Q: The target is a PE domain-containing protein from Micromonosporaceae, possibly a single domain of it: MHENLQVHPPALRQGGSHLTTVAEQLAAQWETLRARTAAMGDIFGDDDVGGLIGMSYQVAEEIAAECLGSVVNGLRGFGDGLSLMADQYDLVEQDNDAQFTTMSW

The starting design is a 77-residue minibinder: SIAGLELFIEVYGIIIKADTINIQVVDEQIAKIKDSKSPKDQKRIKELKAKKKFFKKYKKQAQEDKKYWEKVLAAAS

This is the structural model for those sequences.
């Protein structure tokens, strides 16, 4: 139906087929979001506040990509891709707190 | 910008959904070997439970971050 190159039909018919279907739909949503973001260009600006928010967005985007990678690996039985994600998630938390503290509402 | 905040919030939504799926996958992996007495499988169960704990933490953090940025967006709108 929709041509997502990450879709593998035999996995869709196995005992975990609902999770595989949901994962494929989520991957499609992610690719659409990535395309929308790329089409918008620099949406955060060059100032100190926009720069910090943009850094936080990029780290969150990397975490999302690794979460989706972990879904694929887990469905294949590998499941080992998330140690790097933990380090990057802690960085996003630190940046979000600093950005909020320095932003005036 | 408002458009930037909206995209940021969507990224957290994707993280939450991915974490939810990862938790379900880990639960299925544990279920495959839950009755094994093999030391190898018992070690794997402990590793999988640790992964589930990380996924739950990240899901909760992403939910809180998403709620925070939704408040920022509402204030800016």
């Amino acid at each position: 139906m929709h041509e997502n190159l990450q879709v593998h039909p035999p996995a869709l018919r196995q005992g975990g087929s609902h999770l595989t279907t949901v994962a494929e739909q989520l991957a499609a949503q992610w690719e659409t979001l990535r395309a929308r973001t790329a089409a918008m260009g620099d949406i955060f600006g060059d100032d100190d506040v926009g720069g910090l928010i943009g850094m936080s967005y990029q780290v969150a985007e990397e975490i999302a990509a690794e979460c989706l990678g972990s879904v694929v690996n887990g469905l294949r039985g590998f499941g080992d891709g998330l140690s790097l994600m933990a380090d990057q998630y802690d960085l996003v938390e630190q940046d979000n707190d600093a950005q909020f503290t320095t932003m005036s509402w | 910008s408002i458009a930037g905040l909206e995209l940021f919030i969507e990224v957290y939504g994707i993280i939450i959904k991915a974490d939810t799926i990862n938790i379900q996958v880990v639960d299925e992996q544990i279920a495959k070997i839950k009755d094994s007495k093999s030391p190898k499988d018992q070690k794997r169960i402990k590793e999988l439970k640790a992964k589930k704990k990380f996924f739950k933490k990240y899901k909760k953090q992403a939910q809180e971050d998403k709620k925070y940025w939704e408040k920022v967006l509402a204030a800016a709108s």

Where do they meet?

A: The binder's first helix lies along a largely helical, nonpolar target surface, running from I43 and I53 past W30 and V71 toward F78. All the structures and binding changes here come from computation, not measurement.

Q: The start is our first working design. Does N to W at binder position 22 compromise recognition of the target?

A: Yes, predicted recognition suffers. N22, midway along the first helix, hydrogen-bonds to target S70 and the backbone of C67 and V71. The variant cannot be placed reliably, but tryptophan is probably too bulky to reproduce those bonds. N22 stays.

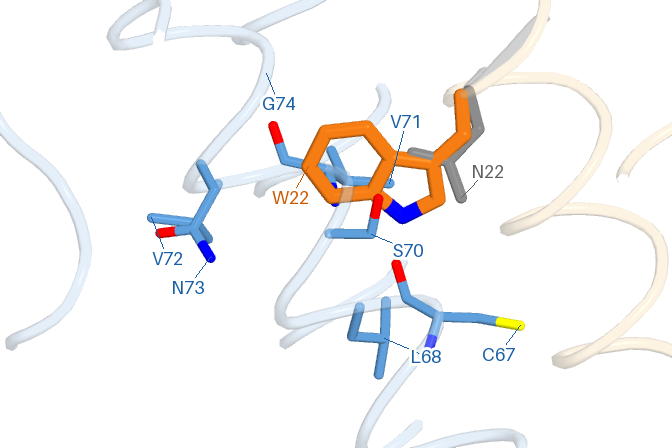
N to W at position 22, overlaid on the earlier pose, with the old side chain gray, the new orange, and target residues including C67, S70 and V71 blue. Here and below, any dashes link polar atoms that lie close in one sampled model; the discussion ignores those that don't recur across predictions.

Q: With E to D at position 28, would the binder lose its grip?

A: No, its modelled grip is about the same. E28 only grazes target G16 and L19, so shortening it may sacrifice little, though the variant's pose is uncertain. The substitution is not kept.

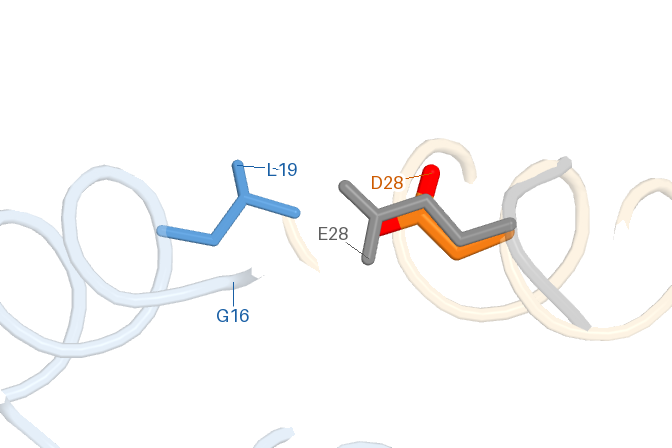
E to D at position 28, overlaid on the earlier pose near target G16 and L19.

Q: After F to K at position 8, does the binder attach better?

A: No, it is predicted to attach less well. F8 rests against target I53, S56, Y57 and A60. No dependable pose emerges for lysine, whose charge plausibly suits this mostly nonpolar patch poorly. The working design is unchanged.

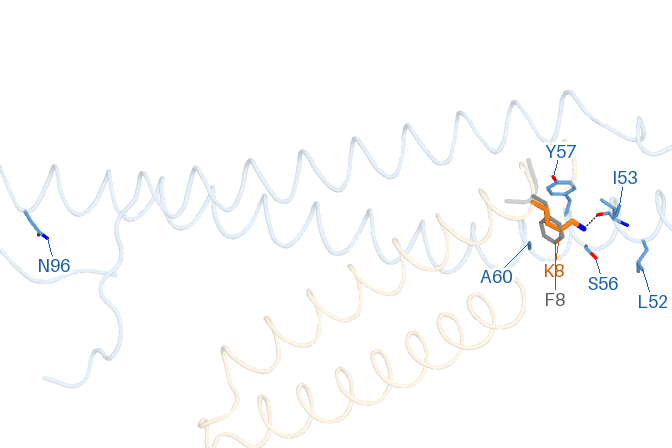
F to K at position 8, with target I53, S56, Y57 and A60.

Q: Should I expect Y to F at position 58 to change binding?

A: Expect it to leave binding intact. Y58, on the second helix, has no lasting target contact. Without the hydroxyl, the ring meets target I63, but this brings no evident gain and is not carried forward.

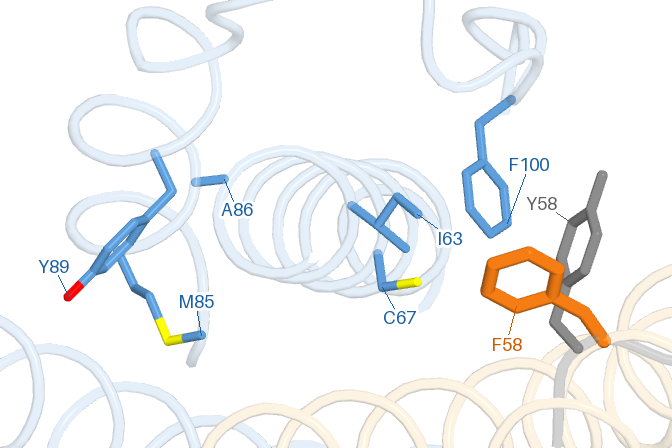
Y to F at position 58, with target I63 and C67.

Q: Is E to V at position 10 better, worse or the same?

A: Worse, by prediction, so E10 stays. Glutamate leans on target L33 and forms a salt bridge with R36. Valine cannot pair with that charge, a likely cause, although its placement is unresolved.

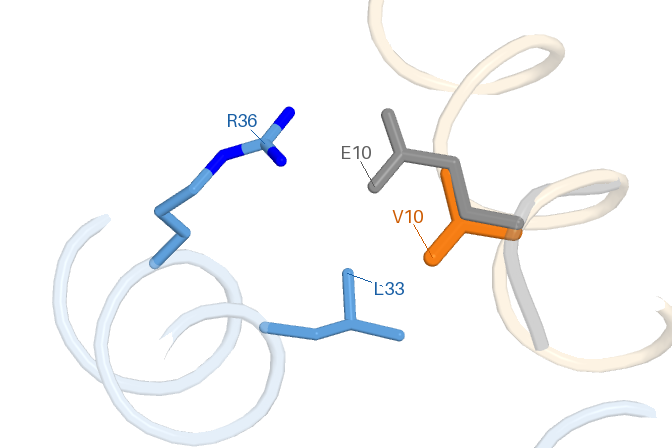
E to V at position 10, overlaid on the earlier pose near target L33 and R36.

Q: Would N to S at position 22 bind better or worse than the working design?

A: Worse in the model, and N22 remains. Serine is polar but may be too short to replace asparagine's hydrogen bonds to target C67, S70 and V71. Without a trustworthy pose, that is tentative.

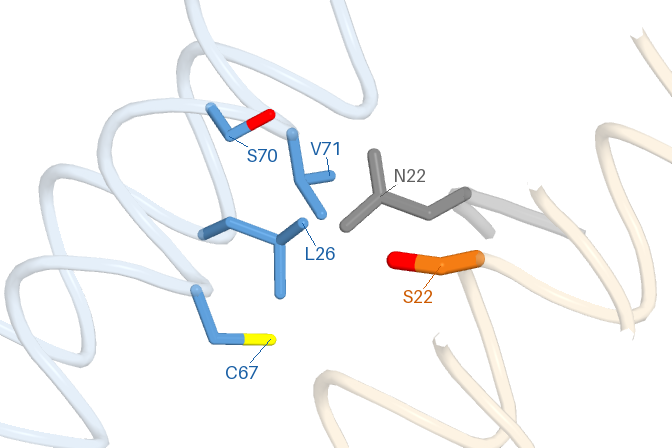
N to S at position 22, with target C67, S70 and V71.

Q: Does K to L at position 32, together with R to Q at position 44, compromise recognition?

A: No, predicted recognition improves, and both enter the working design. K32 has no stable contact, whereas L32 lies against target F78. R44, on the second helix, brushes that ring, while Q44 has no regular partner. The pose shifts, and binder N22 loses its hydrogen bond to target S70. A nonpolar neighbor may suit F78, but this round cannot separate the substitutions.

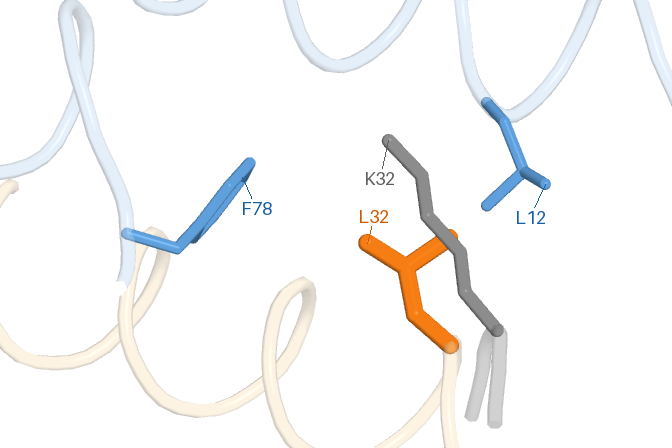
K to L at position 32, with target L12 and F78.

Q: Would K to S at position 53 loosen the grip?

A: No, the computed grip holds about level. Neither side chain at this second-helix position engages the target consistently, which probably explains the indifference. The binder keeps K53.

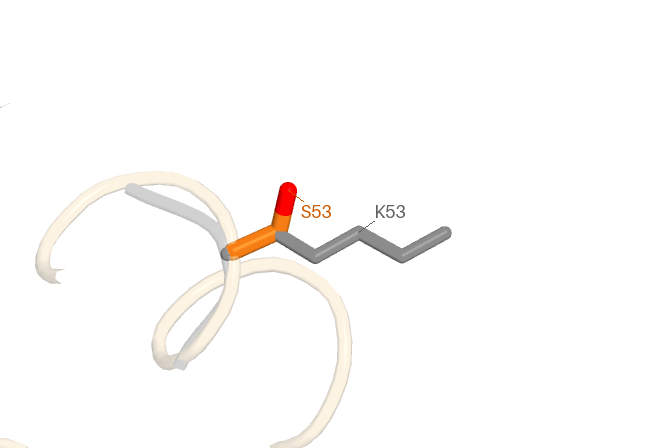
K to S at position 53, with the old binder overlaid on the new pose and no target residue nearby.

Q: Does the binder attach better after L to Q at position 32?

A: No, it is expected to attach about as before. Glutamine still lies against target F78, and a shifted pose brings binder V25 onto that ring too. Leucine seems replaceable here, but it stays.

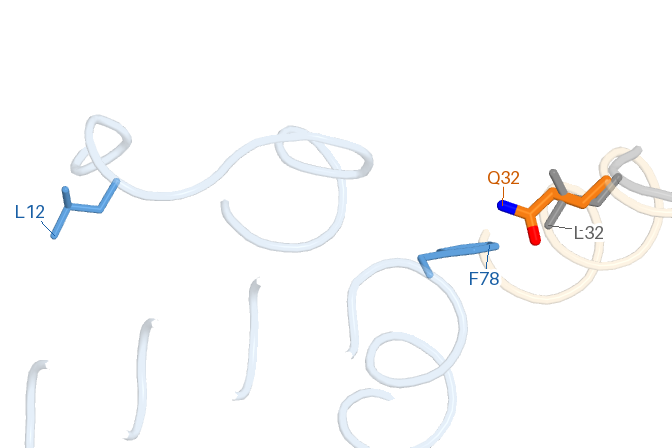
L to Q at position 32, with target L12 and F78.

Q: Does Y to R at position 58 leave binding intact, or change it?

A: It changes predicted binding for the better, and R58 is adopted. Where tyrosine has no steady partner, arginine reaches target C67. Its long, flexible side chain may help it span the gap from the second helix.

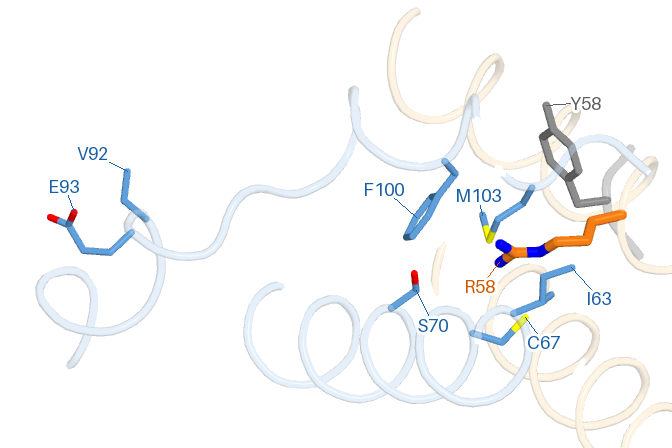
Y to R at position 58, with target I63, C67 and S70.

Q: How does I to Q at position 14 compare with the working design?

A: Far worse, by prediction. I14 nestles against target L26, Q29 and W30, while glutamine retains only W30. Binder I21 also loses target A23, and binder Q29 loses its hydrogen bond to the target's G74 backbone. A polar amide seems ill suited to this greasy stretch, so I14 stays.

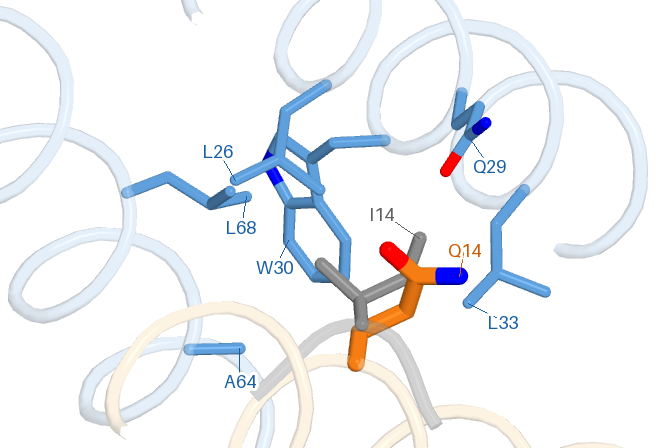
I to Q at position 14, with target L26, Q29 and W30.

Q: Would E to R at position 10, plus V to A at position 25, bind better or worse?

A: Worse in the model, and neither is kept. R10 still touches target L33, but the salt bridge to R36 gives way to neighboring positive charges. V25 sits against target G74 and L75, whereas alanine only skims L19 and L75. Binder V11 also loses target L33. Repulsion, lost packing or both could be responsible.

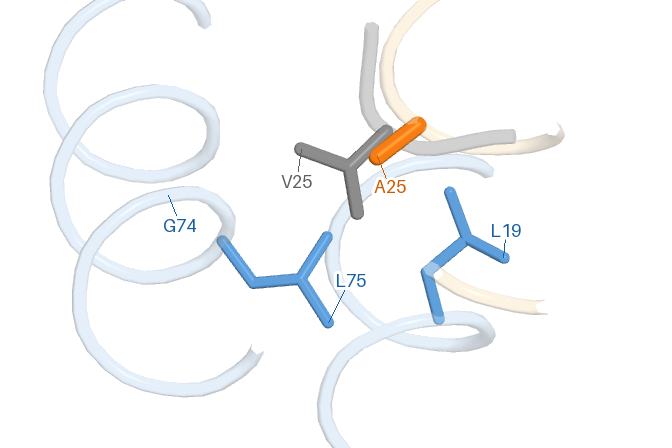
V to A at position 25, with target L19, G74 and L75.

Q: Does F to L at position 8 compromise recognition?

A: No, predicted recognition improves greatly, and L8 joins the working design. Leucine keeps target S56 and Y57 while giving up I53 and A60. Binder L5 now meets target I53, binder I15 reaches target A60, and binder L7 trades target L33 for Y57. The smaller nonpolar side chain may let its neighbors settle more snugly.

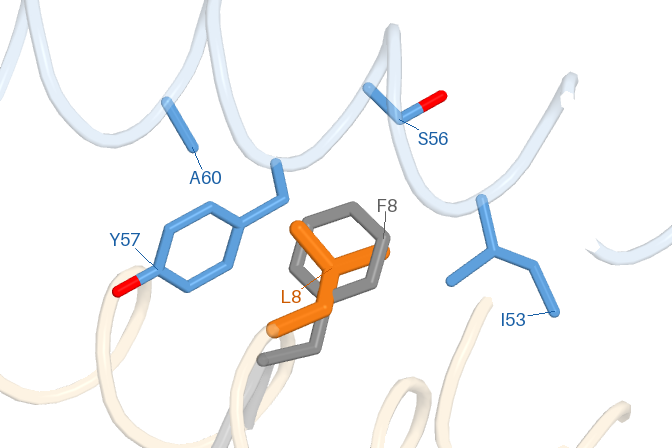
F to L at position 8, with target I53, S56, Y57 and A60.

Q: Would L to K at position 8 cost the binder grip?

A: Yes, its modelled grip loosens, so L8 stays. Lysine keeps contact with target S56 and Y57 and adds hydrogen bonds to S56 and the I53 backbone, but binder W69 loses hold of target I53 and S56. The new bonds may not repay that loss and the cost of partly burying a charge.

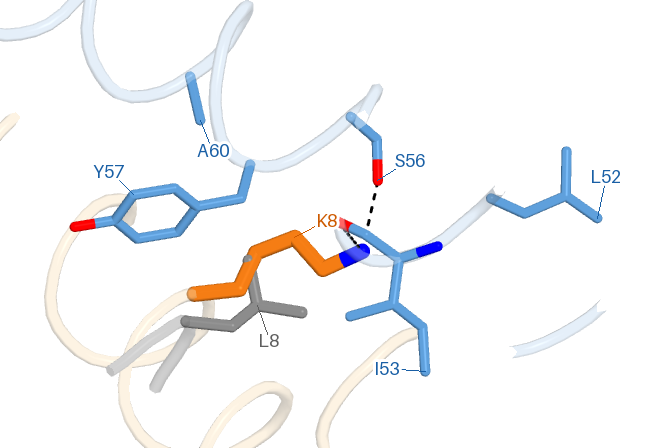
L to K at position 8, with target I53, S56 and Y57.

Q: After V to F at position 11 and L to N at position 32, is attachment better?

A: No, it is predicted to be much poorer, and both are dropped. F11 keeps valine's contacts with target W30, L33, Y57 and A60 and adds E61. L32 touches target L12 and F78, while asparagine scarcely reaches F78. Crowding at 11 or lost nonpolar contact at 32 could contribute, but neither is isolated.

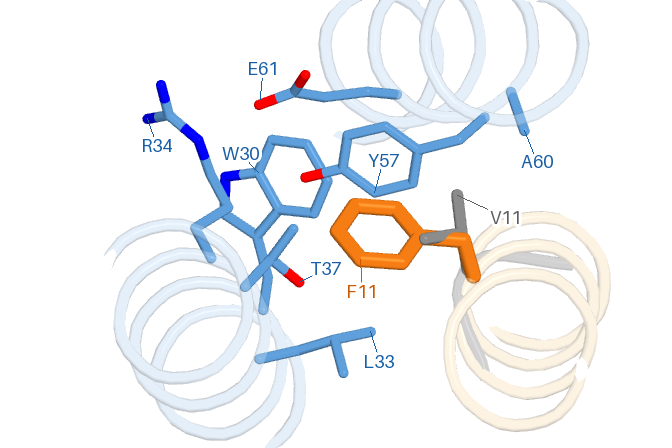
V to F at position 11, with target W30, L33, Y57, A60 and E61.

Q: Should I expect L to H at position 32 to alter binding?

A: Expect it to stay about the same. Histidine loses target L12 and only grazes F78, suggesting that close packing here is dispensable. The working design retains L32.

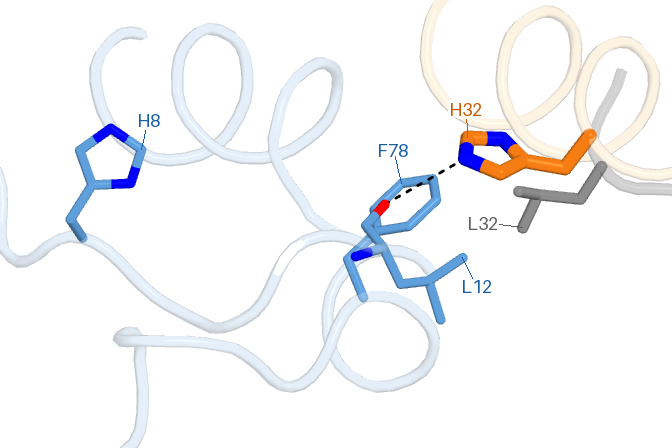
L to H at position 32, with target H8, L12 and F78.

Q: Is I to T at position 21, with V to K at position 25, better, worse or the same?

A: Far worse, as computed, so neither is retained. I21 spans target V22, A23, L26 and V71, but threonine holds only V71. K25 keeps target G74 and bonds to the S70 backbone, yet loses L75. Binder I14, K17 and E28 also lose their respective contacts with target L26, Q29 and F78. Together, the polar replacements probably disrupt a nonpolar seam.

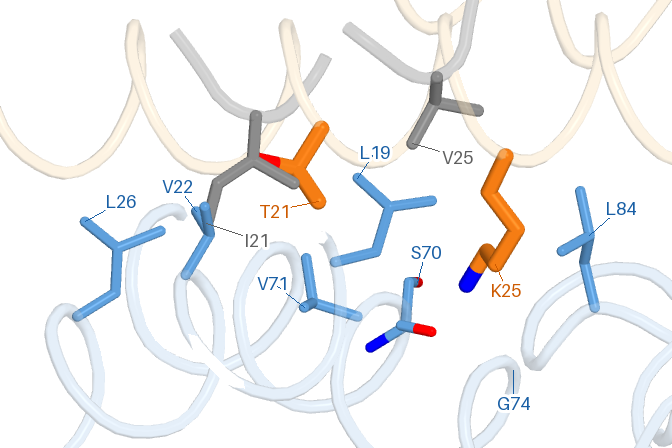
I to T at position 21 and V to K at position 25, with target V22, L26, S70, V71 and G74.

Q: Would E to L at position 28 bind better or worse?

A: Better, by prediction, and L28 is carried forward. In the working design, glutamate lies against target F78. Leucine keeps that contact and adds G15 and L19. Covering this patch with an uncharged side chain apparently outweighs a lost hydrogen bond between binder K17 and target Q29.

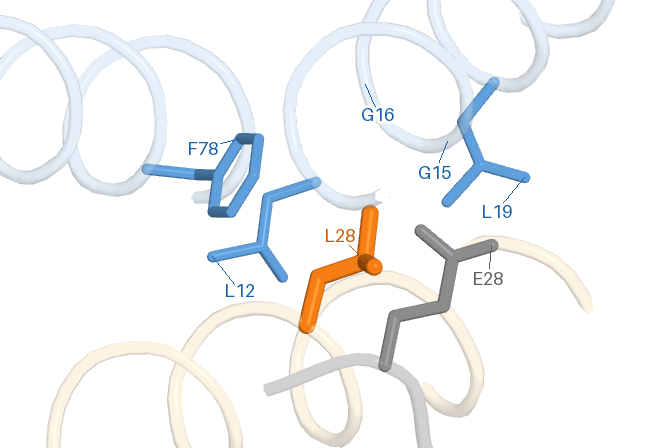
E to L at position 28, with target G15, L19 and F78.

Q: Does I to Y at position 21 compromise recognition?

A: No, predicted recognition is essentially unaffected. Tyrosine keeps target V22, A23 and V71 and adds L19 and L26. Binder V11 regains target L33, and binder N22 again bonds to target S70. The contacts do not explain why no gain follows. I21 stays.

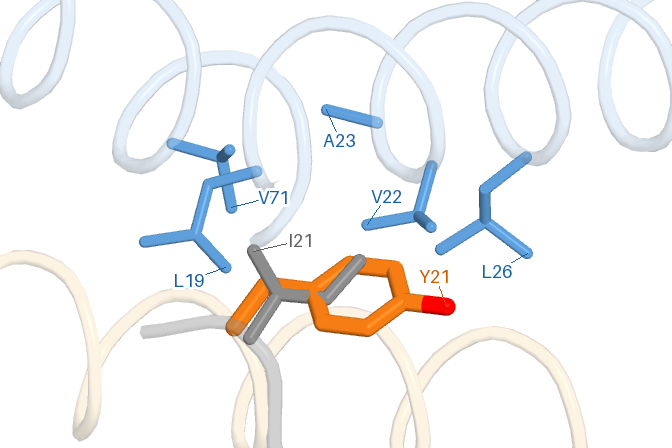
I to Y at position 21, with target L19, V22, A23, L26 and V71.

Q: Which design ranks best overall?

A: The one with leucine at positions 8, 28 and 32, glutamine at 44 and arginine at 58. It is predicted to bind far better than the start, with a confidently modelled interface. Its sequence is: SIAGLELLIEVYGIIIKADTINIQVVDLQIALIKDSKSPKDQKQIKELKAKKKFFKKRKKQAQEDKKYWEKVLAAAS

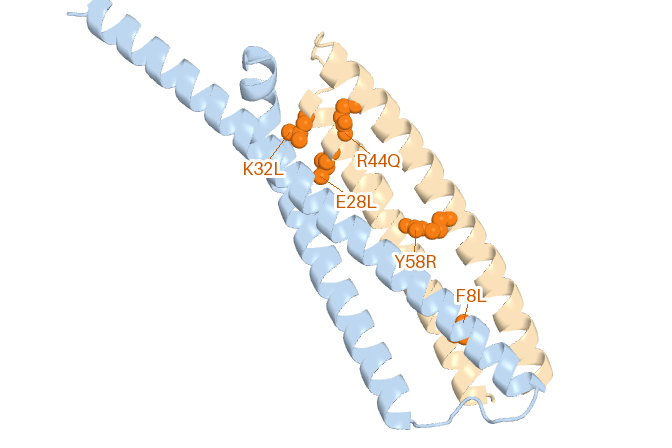
The final complex, with the target pale blue, the binder pale orange and side chains that differ from the start as orange spheres.

Q: What does this target want from a binder?

A: The predictions favor a long nonpolar helical face. Binder L7, L8, V11, I14 and I15 cover the region around target W30, Y57 and A60, with leucine preferred to phenylalanine at 8. Binder I21, V25 and L28 extend that face toward target L19 and F78. Position 21 also accepts tyrosine, and 32 tolerates glutamine or histidine.

They favor polar side chains where partners await: binder E10 beside target R36, and binder N22 at the backbone of target C67 and V71. From the second helix, R58 touches target C67 and, in the final model, forms a salt bridge with E66.

They disfavor lysine at binder position 8, valine at 10, glutamine at 14, and tryptophan or serine at 22. The binder combinations R10 with A25, F11 with N32, and T21 with K25 also rank lower, though only as pairs.